# Editing a nanobody against a Synechococcales nucleotidyltransferase domain-containing protein

The target is a nucleotidyltransferase domain-containing protein from Synechococcales: MLRWPSFDQVIDQATRWATTQQQQNPDLLAVGVFGSYGRGDAGVGSDLDLVLILESCALPIWERLRRWDTGALPLACDLLVYSREEWQTLPSWNPRLAEVLGRDARWLAGHPPHPSSSPAILRR

The starting nanobody, numbered sequentially along its chain: QLQLVESGGGLVQAGGSMRLSCAASRNIVDYDMGWHRQAPGKQRELVAKIEGTVPDYADSVKGRFTISRDNTKNTVYLQMNSLKVEDTAVYYCAAIRRESLKGYWGQGTQVTVSS

Predicted starting complex, target first:
């Protein structure tokens, strides 16, 4: 109990980590938390769910998973790592996850490219 | 949330065999599974993966290691034969959920190969 970090400590450390990653990786467009830390209801034993959005990513998925060293973070982390295109098309291939992330994600660094956040050519 | 727990590691002499297990907290049918390892001072490396029913291996372990999965037991195995001192590492189970590409790591199990 005393050794488990507070919600605010986790968010603060994750924000510093995210800012550092963005500075070191210009292709990193955004870092967010989701799940219980995104909703604000995390408790003792909660994992830290992270989403990272890259301008482009050609790496195979297993190499993509290995690239991001989350060992500096205070909790076990689960990662989603998407390219811009994967993120922007997420509503097409995983609409439930797109809804969850749109509702629950808290963006710690940068801003995600939005399927509808930038001015879009409206259909008539 | 998928949790992965490795077991079966320990000390073994060179030339010996060891079998690692990775127990998943839920059904793994929709996951591709893999094993990575990290030797002291080295970067973590993929040693084996099984995507659906198709295994693949790093060149350094090909012919010596075998990955398998038992979806009915929510378990993935790594059979390691003809072990070498350079196989000494912490071995991590990993999973990728196909529908979301979300990645999951276990906590790791130490394998030490003595000469």
């Amino acid at each position: 109990m005393l050794r488990w970090p507070s919600f605010d400590q986790v968010i603060d450390q994750a924000t510093r980590w995210a800012t550092t990653q963005q500075q070191q990786n210009p292709d990193l467009l955004a870092v967010g938390v989701f799940g219980s830390y995104g909703r604000g209801d995390a408790g003792v034993g909660s994992d830290l769910d992270l989403v990272l959005i890259l301008e482009s990513c050609a790496l195979p998925i297993w190499e993509r998973l290995r690239r991001w060293d989350t060992g500096a973070l205070p909790l076990a982390c689960d990662l989603l790592v998407y390219s811009r295109e994967e993120w922007q098309t997420l509503p097409s291939w995983n609409p439930r996850l797109a809804e969850v992330l749109g509702r629950d994600a808290r963006w710690l660094a940068g801003h995600p490219p939005h399927p509808s956040s930038s001015p879009a050519i409206l259909r008539r | 949330q998928l949790q992965l727990v490795e077991s079966g590691g320990g000390l073994v002499q060179a030339g010996g065999s060891m079998r690692l297990s990775c127990a998943a907290s839920r059904n793994i049918v929709d996951y591709d599974m893999g094993w990575h390892r990290q030797a002291p001072g080295k970067q973590r490396e993929l040693v084996a993966k099984i995507e659906g029913t198709v295994p693949d291996y790093a060149d350094s372990v090909k012919g010596r290691f075998t990955i398998s999965r038992d979806n009915t037991k929510n378990t993935v195995y790594l059979q390691m034969n003809s072990l070498k001192v350079e196989d000494t590492a912490v071995y991590y189970c990993a999973a990728i959920r196909r529908e979301s590409l979300k990645g999951y790591w276990g906590q790791g199990t130490q394998v030490t190969v003595s000469s």

Every structure described here, and every gain or loss in binding, is a computational estimate rather than a measurement.

## Lys49Leu/Glu99Phe

Lys49Leu/Glu99Phe is predicted to be a worse binder than its parent, the starting design. In the parent, Lys49 of CDR2 lies against target Trp62, and Glu99 of CDR3 has a backbone hydrogen bond with target Asn94. Both edits trade charge for hydrophobicity, but the mutant cannot be placed reliably on the target, so its contacts are unknown.

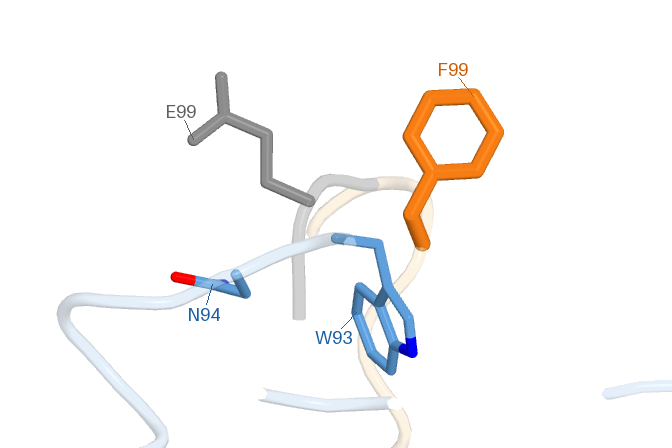
Glu99Phe overlaid on the parent's pose near target Trp93 and Asn94, with the old side chain gray, the new one orange and target residues blue. Only one of the repeated predictions is pictured each time, with dashes for its possible hydrogen bonds; the text goes by what most predictions agree on, which may be fewer bonds.

## Lys49Glu/Leu101Phe

In modelled binding, Lys49Glu/Leu101Phe makes the nanobody inferior to the parent. The original residues rest on neighbors in a target helix, Lys49 on Trp62 and Leu101 on Ile61. No dependable complex emerges, though glutamate may cover the tryptophan ring less well than lysine's long hydrocarbon stem.

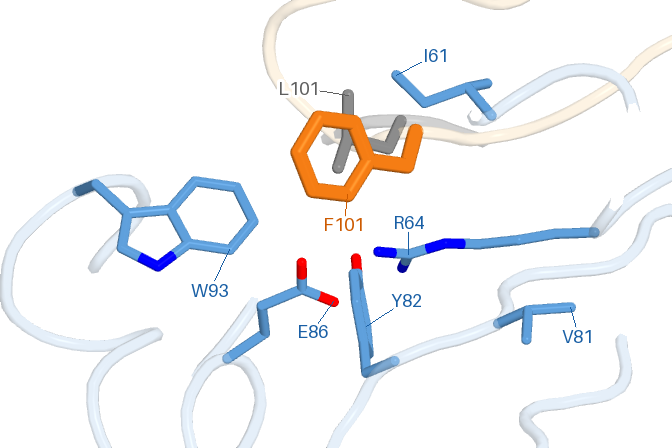
Leu101Phe with target Ile61, Tyr82 and Trp93.

## Ala94Pro/Glu99Asp

Ala94Pro/Glu99Asp is expected to be detrimental to binding. The parent's Ala94 only grazes target Trp62, while Glu99 has its backbone bond with target Asn94. The mutant's placement is uncertain. Aspartate keeps the charge, whereas proline could distort the base of CDR3, but their effects cannot be separated.

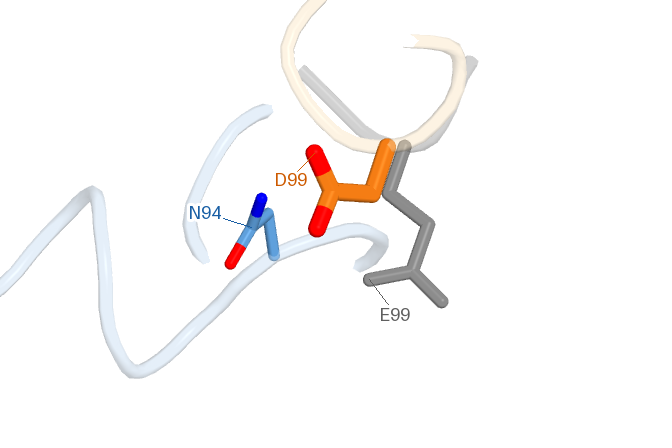
Glu99Asp beside target Asn94.

## Ile96Val/Ser100Pro

In the Ile96Val/Ser100Pro mutant, predicted recognition of the target is poorer. The parent's Ile96 nestles among target Ile61, Trp62 and Leu65, and its Ser100 has a backbone hydrogen bond with target Tyr82. Valine offers less hydrophobic surface, and proline restricts the backbone. Either could matter, but there is no trustworthy structure to check.

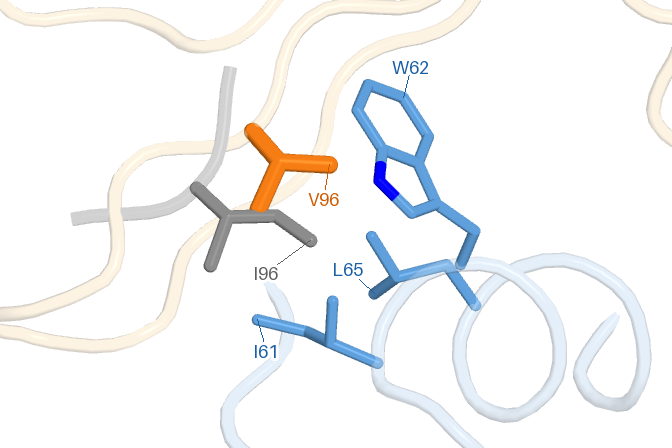
Ile96Val with target Ile61, Trp62 and Leu65.

## Asp32Glu/Leu101Phe

Asp32Glu/Leu101Phe is, by computation, probably a worse binder. Before the edits, Asp32 of CDR1 just brushes target Trp62, and Leu101 sits against target Ile61. The new contacts are unresolved. Phenylalanine at binder position 101 again accompanies a loss, hinting that a rigid ring fits less well than leucine.

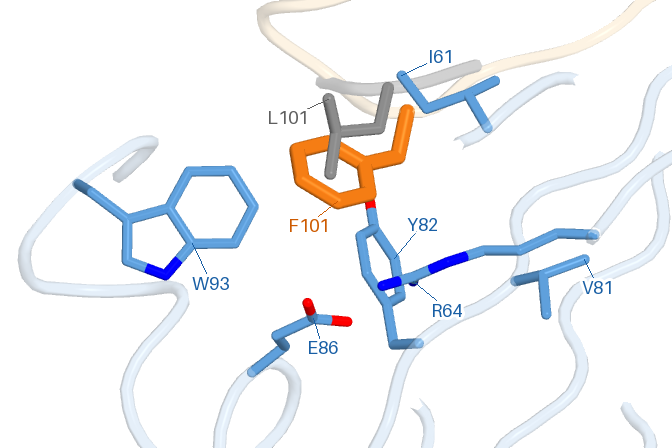
Leu101Phe among target Ile61, Arg64, Val81 and Tyr82.

## Ile96Glu/Leu101Tyr

For target binding, Ile96Glu/Leu101Tyr is predicted to leave the nanobody inferior to the parent. Both original side chains touch target Ile61, and Ile96 also reaches target Trp62 and Leu65. No convincing bound arrangement is found. Burying a carboxylate against this hydrophobic patch would plausibly be costly.

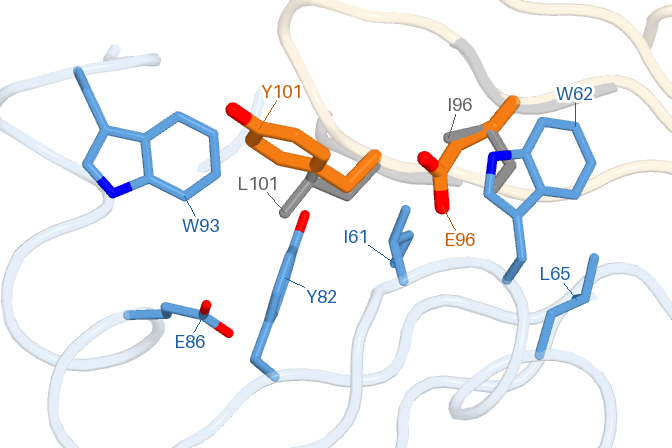
Ile96Glu/Leu101Tyr overlaid on the parent's pose near target Ile61, Trp62, Leu65 and Tyr82.

## Leu101Phe/Gly103Gln

Leu101Phe/Gly103Gln is detrimental to computed binding. In the parent, Leu101 meets target Ile61, and Gly103 pairs backbone to backbone with Leu79 in a target strand. Having no side chain may let glycine approach that closely, although the mutant's geometry is too uncertain to confirm this.

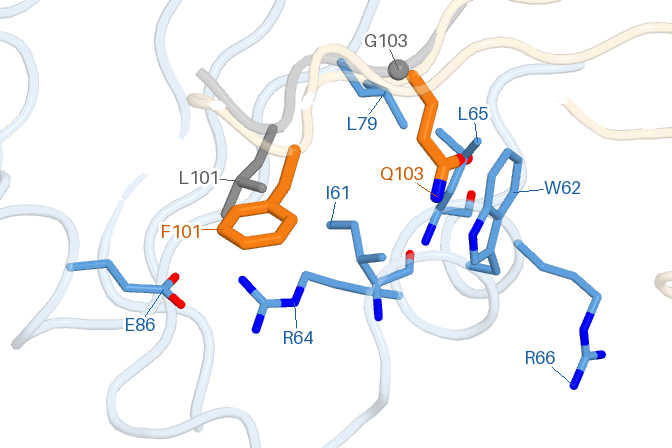
Leu101Phe/Gly103Gln overlaid on the parent's pose near target Ile61, Leu65 and Leu79.

## Met33Glu/Ala94Phe

With Met33Glu/Ala94Phe, recognition is modelled as poorer, so the starting design remains the parent. Binder Met33 and Ala94 make only glancing contact with target Trp62, and the mutant has no well-defined binding position. Such light contacts do not explain the loss; the nanobody's own packing may be disturbed.

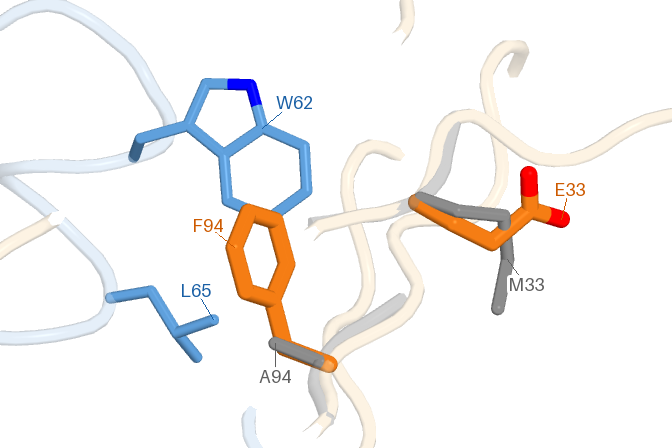
Met33Glu/Ala94Phe overlaid on the parent's pose beside target Trp62 and Leu65.

## Asp32His/Lys102Leu

Asp32His/Lys102Leu is predicted to be a far better binder and becomes the parent. Where binder Asp32 scarcely reaches target Trp62, His32 packs against both Ile61 and Trp62. At binder position 102, leucine gives up lysine's salt bridge with target Asp49, keeps the packing against target Asp78 and Leu80, and adds Leu79.

A ring probably suits the hydrophobic helix better than a carboxylate does. The salt bridge appears dispensable, perhaps because stripping water from charged groups offsets their attraction. Since the edits arrive together, neither can take the credit alone.

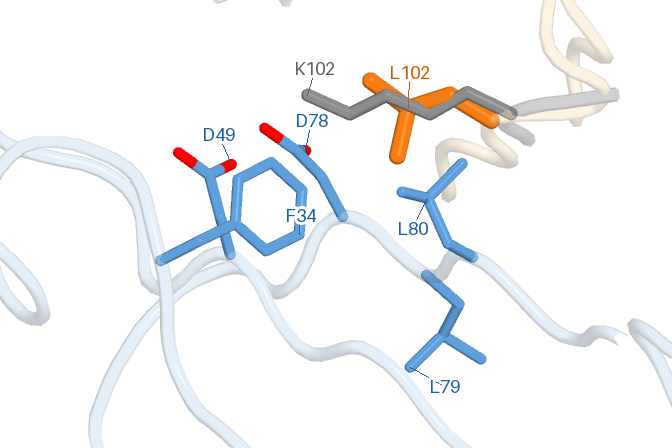
Lys102Leu with target Phe34, Asp49, Asp78, Leu79 and Leu80.

## Val29Asp/Glu99Lys

In predicted binding, Val29Asp/Glu99Lys is far inferior to the new parent. Binder position 29 has no consistent target contact before or after, and position 99 skims target Trp93 and Asn94 with either charge. These contacts do not account for so large a drop.

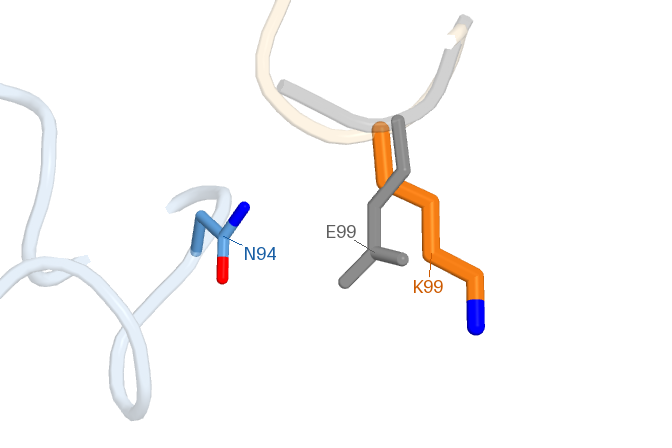
Glu99Lys beside target Asn94.

## Pro55Thr/Glu99Lys

Pro55Thr/Glu99Lys is computed to be strongly detrimental. The parent's Pro55 makes no lasting contact, its Glu99 lightly touches target Trp93 and Asn94, and the mutant cannot be positioned with confidence. Glu99Lys is common to this loss and the previous one, which casts suspicion on the charge reversal without isolating it.

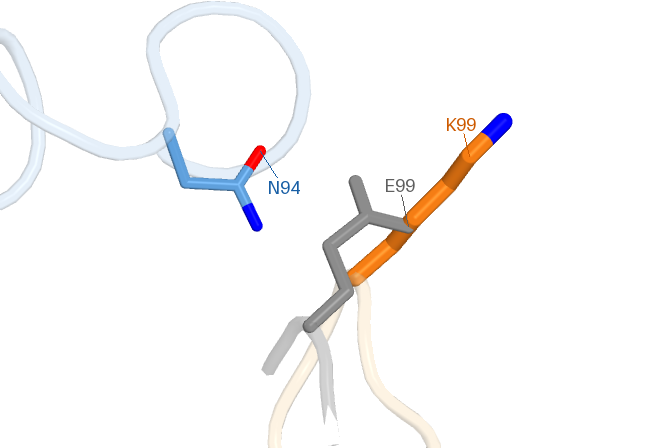
Glu99Lys shown with target Asn94.

## Arg97Asp/Arg98Val

In the Arg97Asp/Arg98Val mutant, predicted recognition is better, and both edits join Asp32His/Lys102Leu in the parent. Neither CDR3 position holds a steady target contact before or after. Elsewhere in the loop, however, Leu102 gains packing against target Phe34. Removing adjacent positive charges may let the loop settle differently or improve the overall electrostatics, so the benefit is probably indirect.

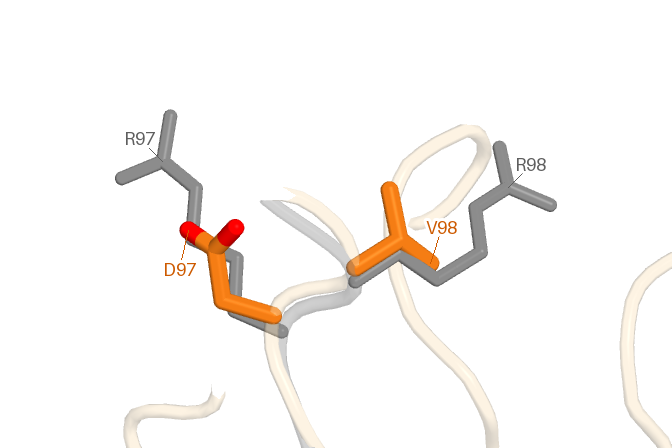
Arg97Asp/Arg98Val, with no target residue near enough to draw.

## Ser100Leu/Tyr104Asn

Ser100Leu/Tyr104Asn is expected to be a much worse binder. In the parent, Ser100 has its backbone bond with target Tyr82, and Tyr104 leans on target Asp78. The mutant yields no reliable complex. Leucine might crowd the loop, while asparagine lacks tyrosine's broad packing surface.

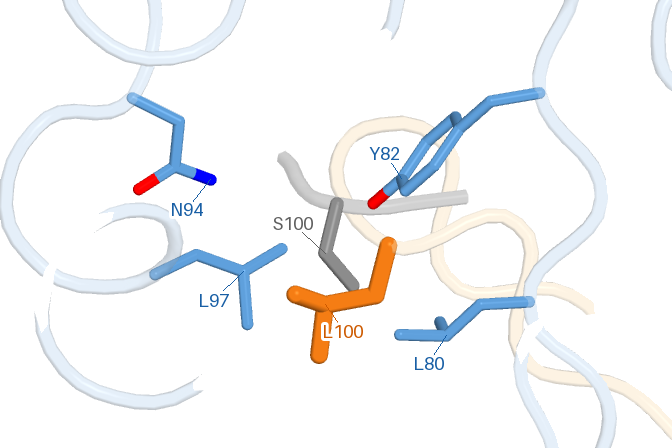
Ser100Leu with target Leu80, Tyr82, Asn94 and Leu97.

## Leu101Val/Tyr104Asn

In modelled binding, Leu101Val/Tyr104Asn falls far below the parent. Binder Val101 still touches target Ile61, and Asn104 replaces packing against target Asp78 with a hydrogen bond to it. Meanwhile, binder Leu102 loses target Phe34. The smaller side chains may seat the loop less snugly, a cost the new hydrogen bond apparently does not repay.

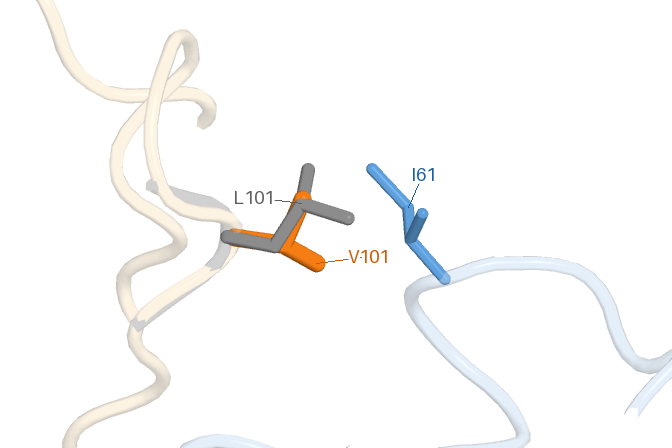
Leu101Val beside target Ile61.

## Ile96Leu/Leu102Phe

Ile96Leu/Leu102Phe is predicted to be highly detrimental to binding. Binder Leu96 retains target Ile61, Trp62 and Leu65. Binder Phe102 retains target Phe34, Asp78, Leu79 and Leu80, and also reaches Asp49. The contacts alone therefore do not explain the loss. Altered branching at 96 or a bulky ring at 102 may touch the same neighbors while fitting them less well.

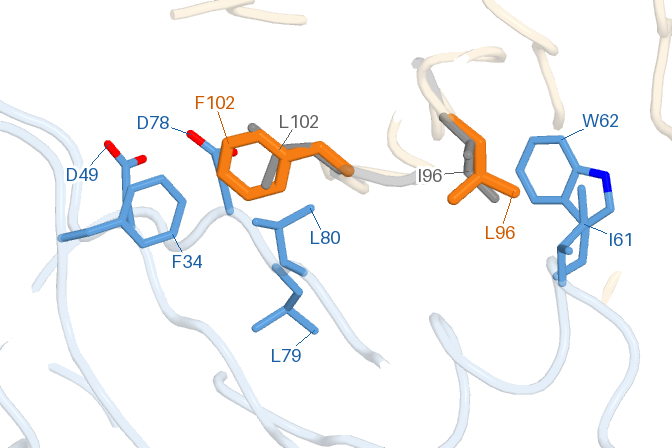
Ile96Leu/Leu102Phe with target Phe34, Asp49, Ile61, Trp62 and Asp78 through Leu80.

## Ile96Asp/Leu102Phe

With Ile96Asp/Leu102Phe, computed recognition is far poorer. The parent's Ile96 covers the target's hydrophobic helix, and its Leu102 lies against target Phe34 and the Asp78 to Leu80 strand. Unlike the previous mutant, which differs only at position 96, this one has no credible bound arrangement. That suggests the helix accommodates a carboxylate less readily than a leucine.

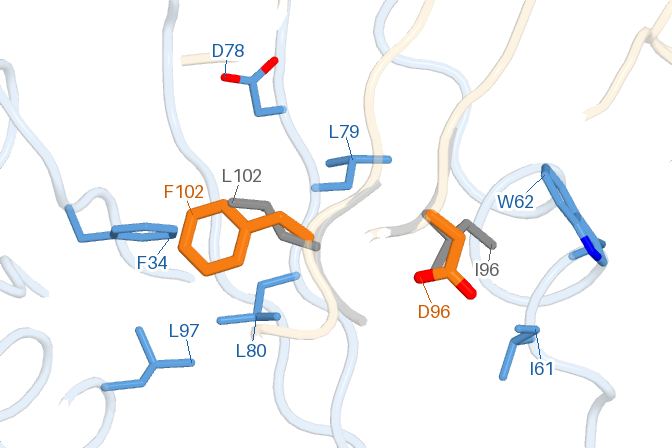
Ile96Asp/Leu102Phe overlaid on the parent's pose near target Phe34, Ile61, Trp62 and Leu80.

## Ile96Val/Glu99Pro

Ile96Val/Glu99Pro is modelled as a far worse binder. Val96 keeps target Ile61 and Trp62 but no longer reaches Leu65. Pro99 turns a glancing contact into a backbone hydrogen bond with target Asn94, and binder Leu101 gains target Tyr82. However, binder Gln1 loses its hydrogen bond to target Asp49, and binder Leu102 loses target Phe34. The interface seems to shift, giving up more than it gains.

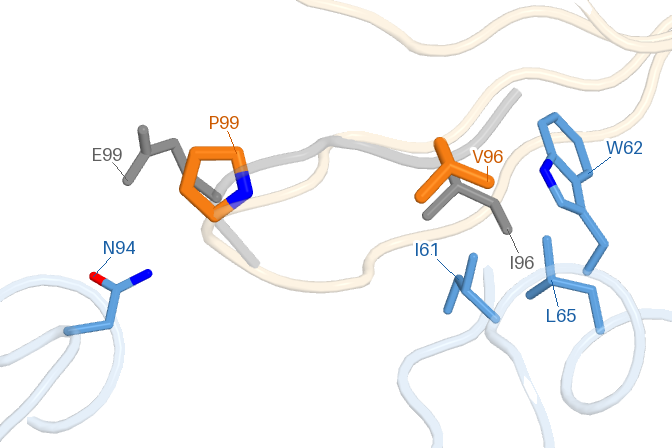
Ile96Val/Glu99Pro with target Ile61, Trp62, Leu65 and Asn94.

## Ala94Val/Ser100Tyr

For target binding, Ala94Val/Ser100Tyr is expected to make the nanobody much inferior to the parent. The parent's Ala94 lightly brushes target Trp62 and Leu65, and its Ser100 has the backbone bond with target Tyr82. Both edits enlarge small residues, so crowding is plausible, but the mutant's contacts cannot be assigned.

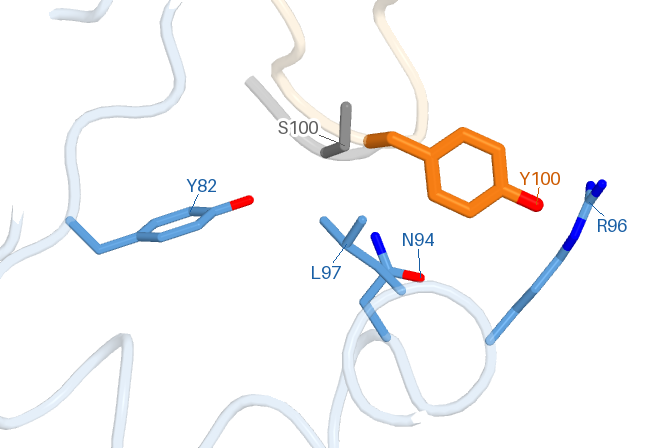
Ser100Tyr with target Tyr82, Asn94, Arg96 and Leu97.

## The resulting design and what the target wants

The best design carries Asp32His/Arg97Asp/Arg98Val/Lys102Leu. Its interface is modelled with confidence, and it is predicted to bind far better than the starting nanobody.

Its sequence is: QLQLVESGGGLVQAGGSMRLSCAASRNIVDYHMGWHRQAPGKQRELVAKIEGTVPDYADSVKGRFTISRDNTKNTVYLQMNSLKVEDTAVYYCAAIDVESLLGYWGQGTQVTVSS

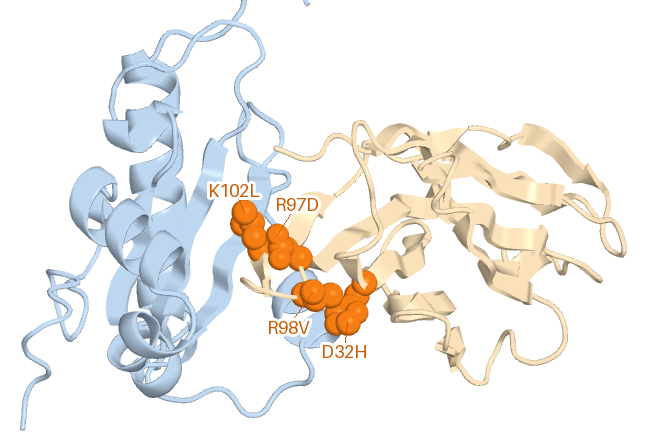
The whole final complex, with the target pale blue, the binder pale orange and side chains that differ from the start as orange spheres.

The predictions favor close coverage of the target helix bearing Ile61, Trp62 and Leu65. Binder Ile96 spans this patch, with His32 against Ile61 and Trp62, Leu101 against Ile61, and Trp105 against Leu65. Binder His36, Leu46 and Lys49 surround target Trp62, and binder Glu51 hydrogen-bonds to it. Isoleucine at 96 and leucine at 101 look worth keeping, since every mutant replacing either fares worse.

Along the target strands, the predictions favor leucine at binder position 102, packed against target Asp78 through Leu80 and nearby Phe34, with aromatic Tyr104 on target Asp78. They also favor small residues where backbone bonds form: binder Ser100 with target Tyr82, and binder Gly103 with target Leu79. Binder Gln1 adds a hydrogen bond to target Asp49. Away from direct contact, aspartate and valine are preferred to the arginine pair at binder positions 97 and 98.

The predictions argue against acidic residues at binder position 96, aromatic rings at 101 or 102, added bulk at 94, 100 or 103, and replacement of Glu99. Because every mutant pairs two edits, these preferences for individual positions remain inferences.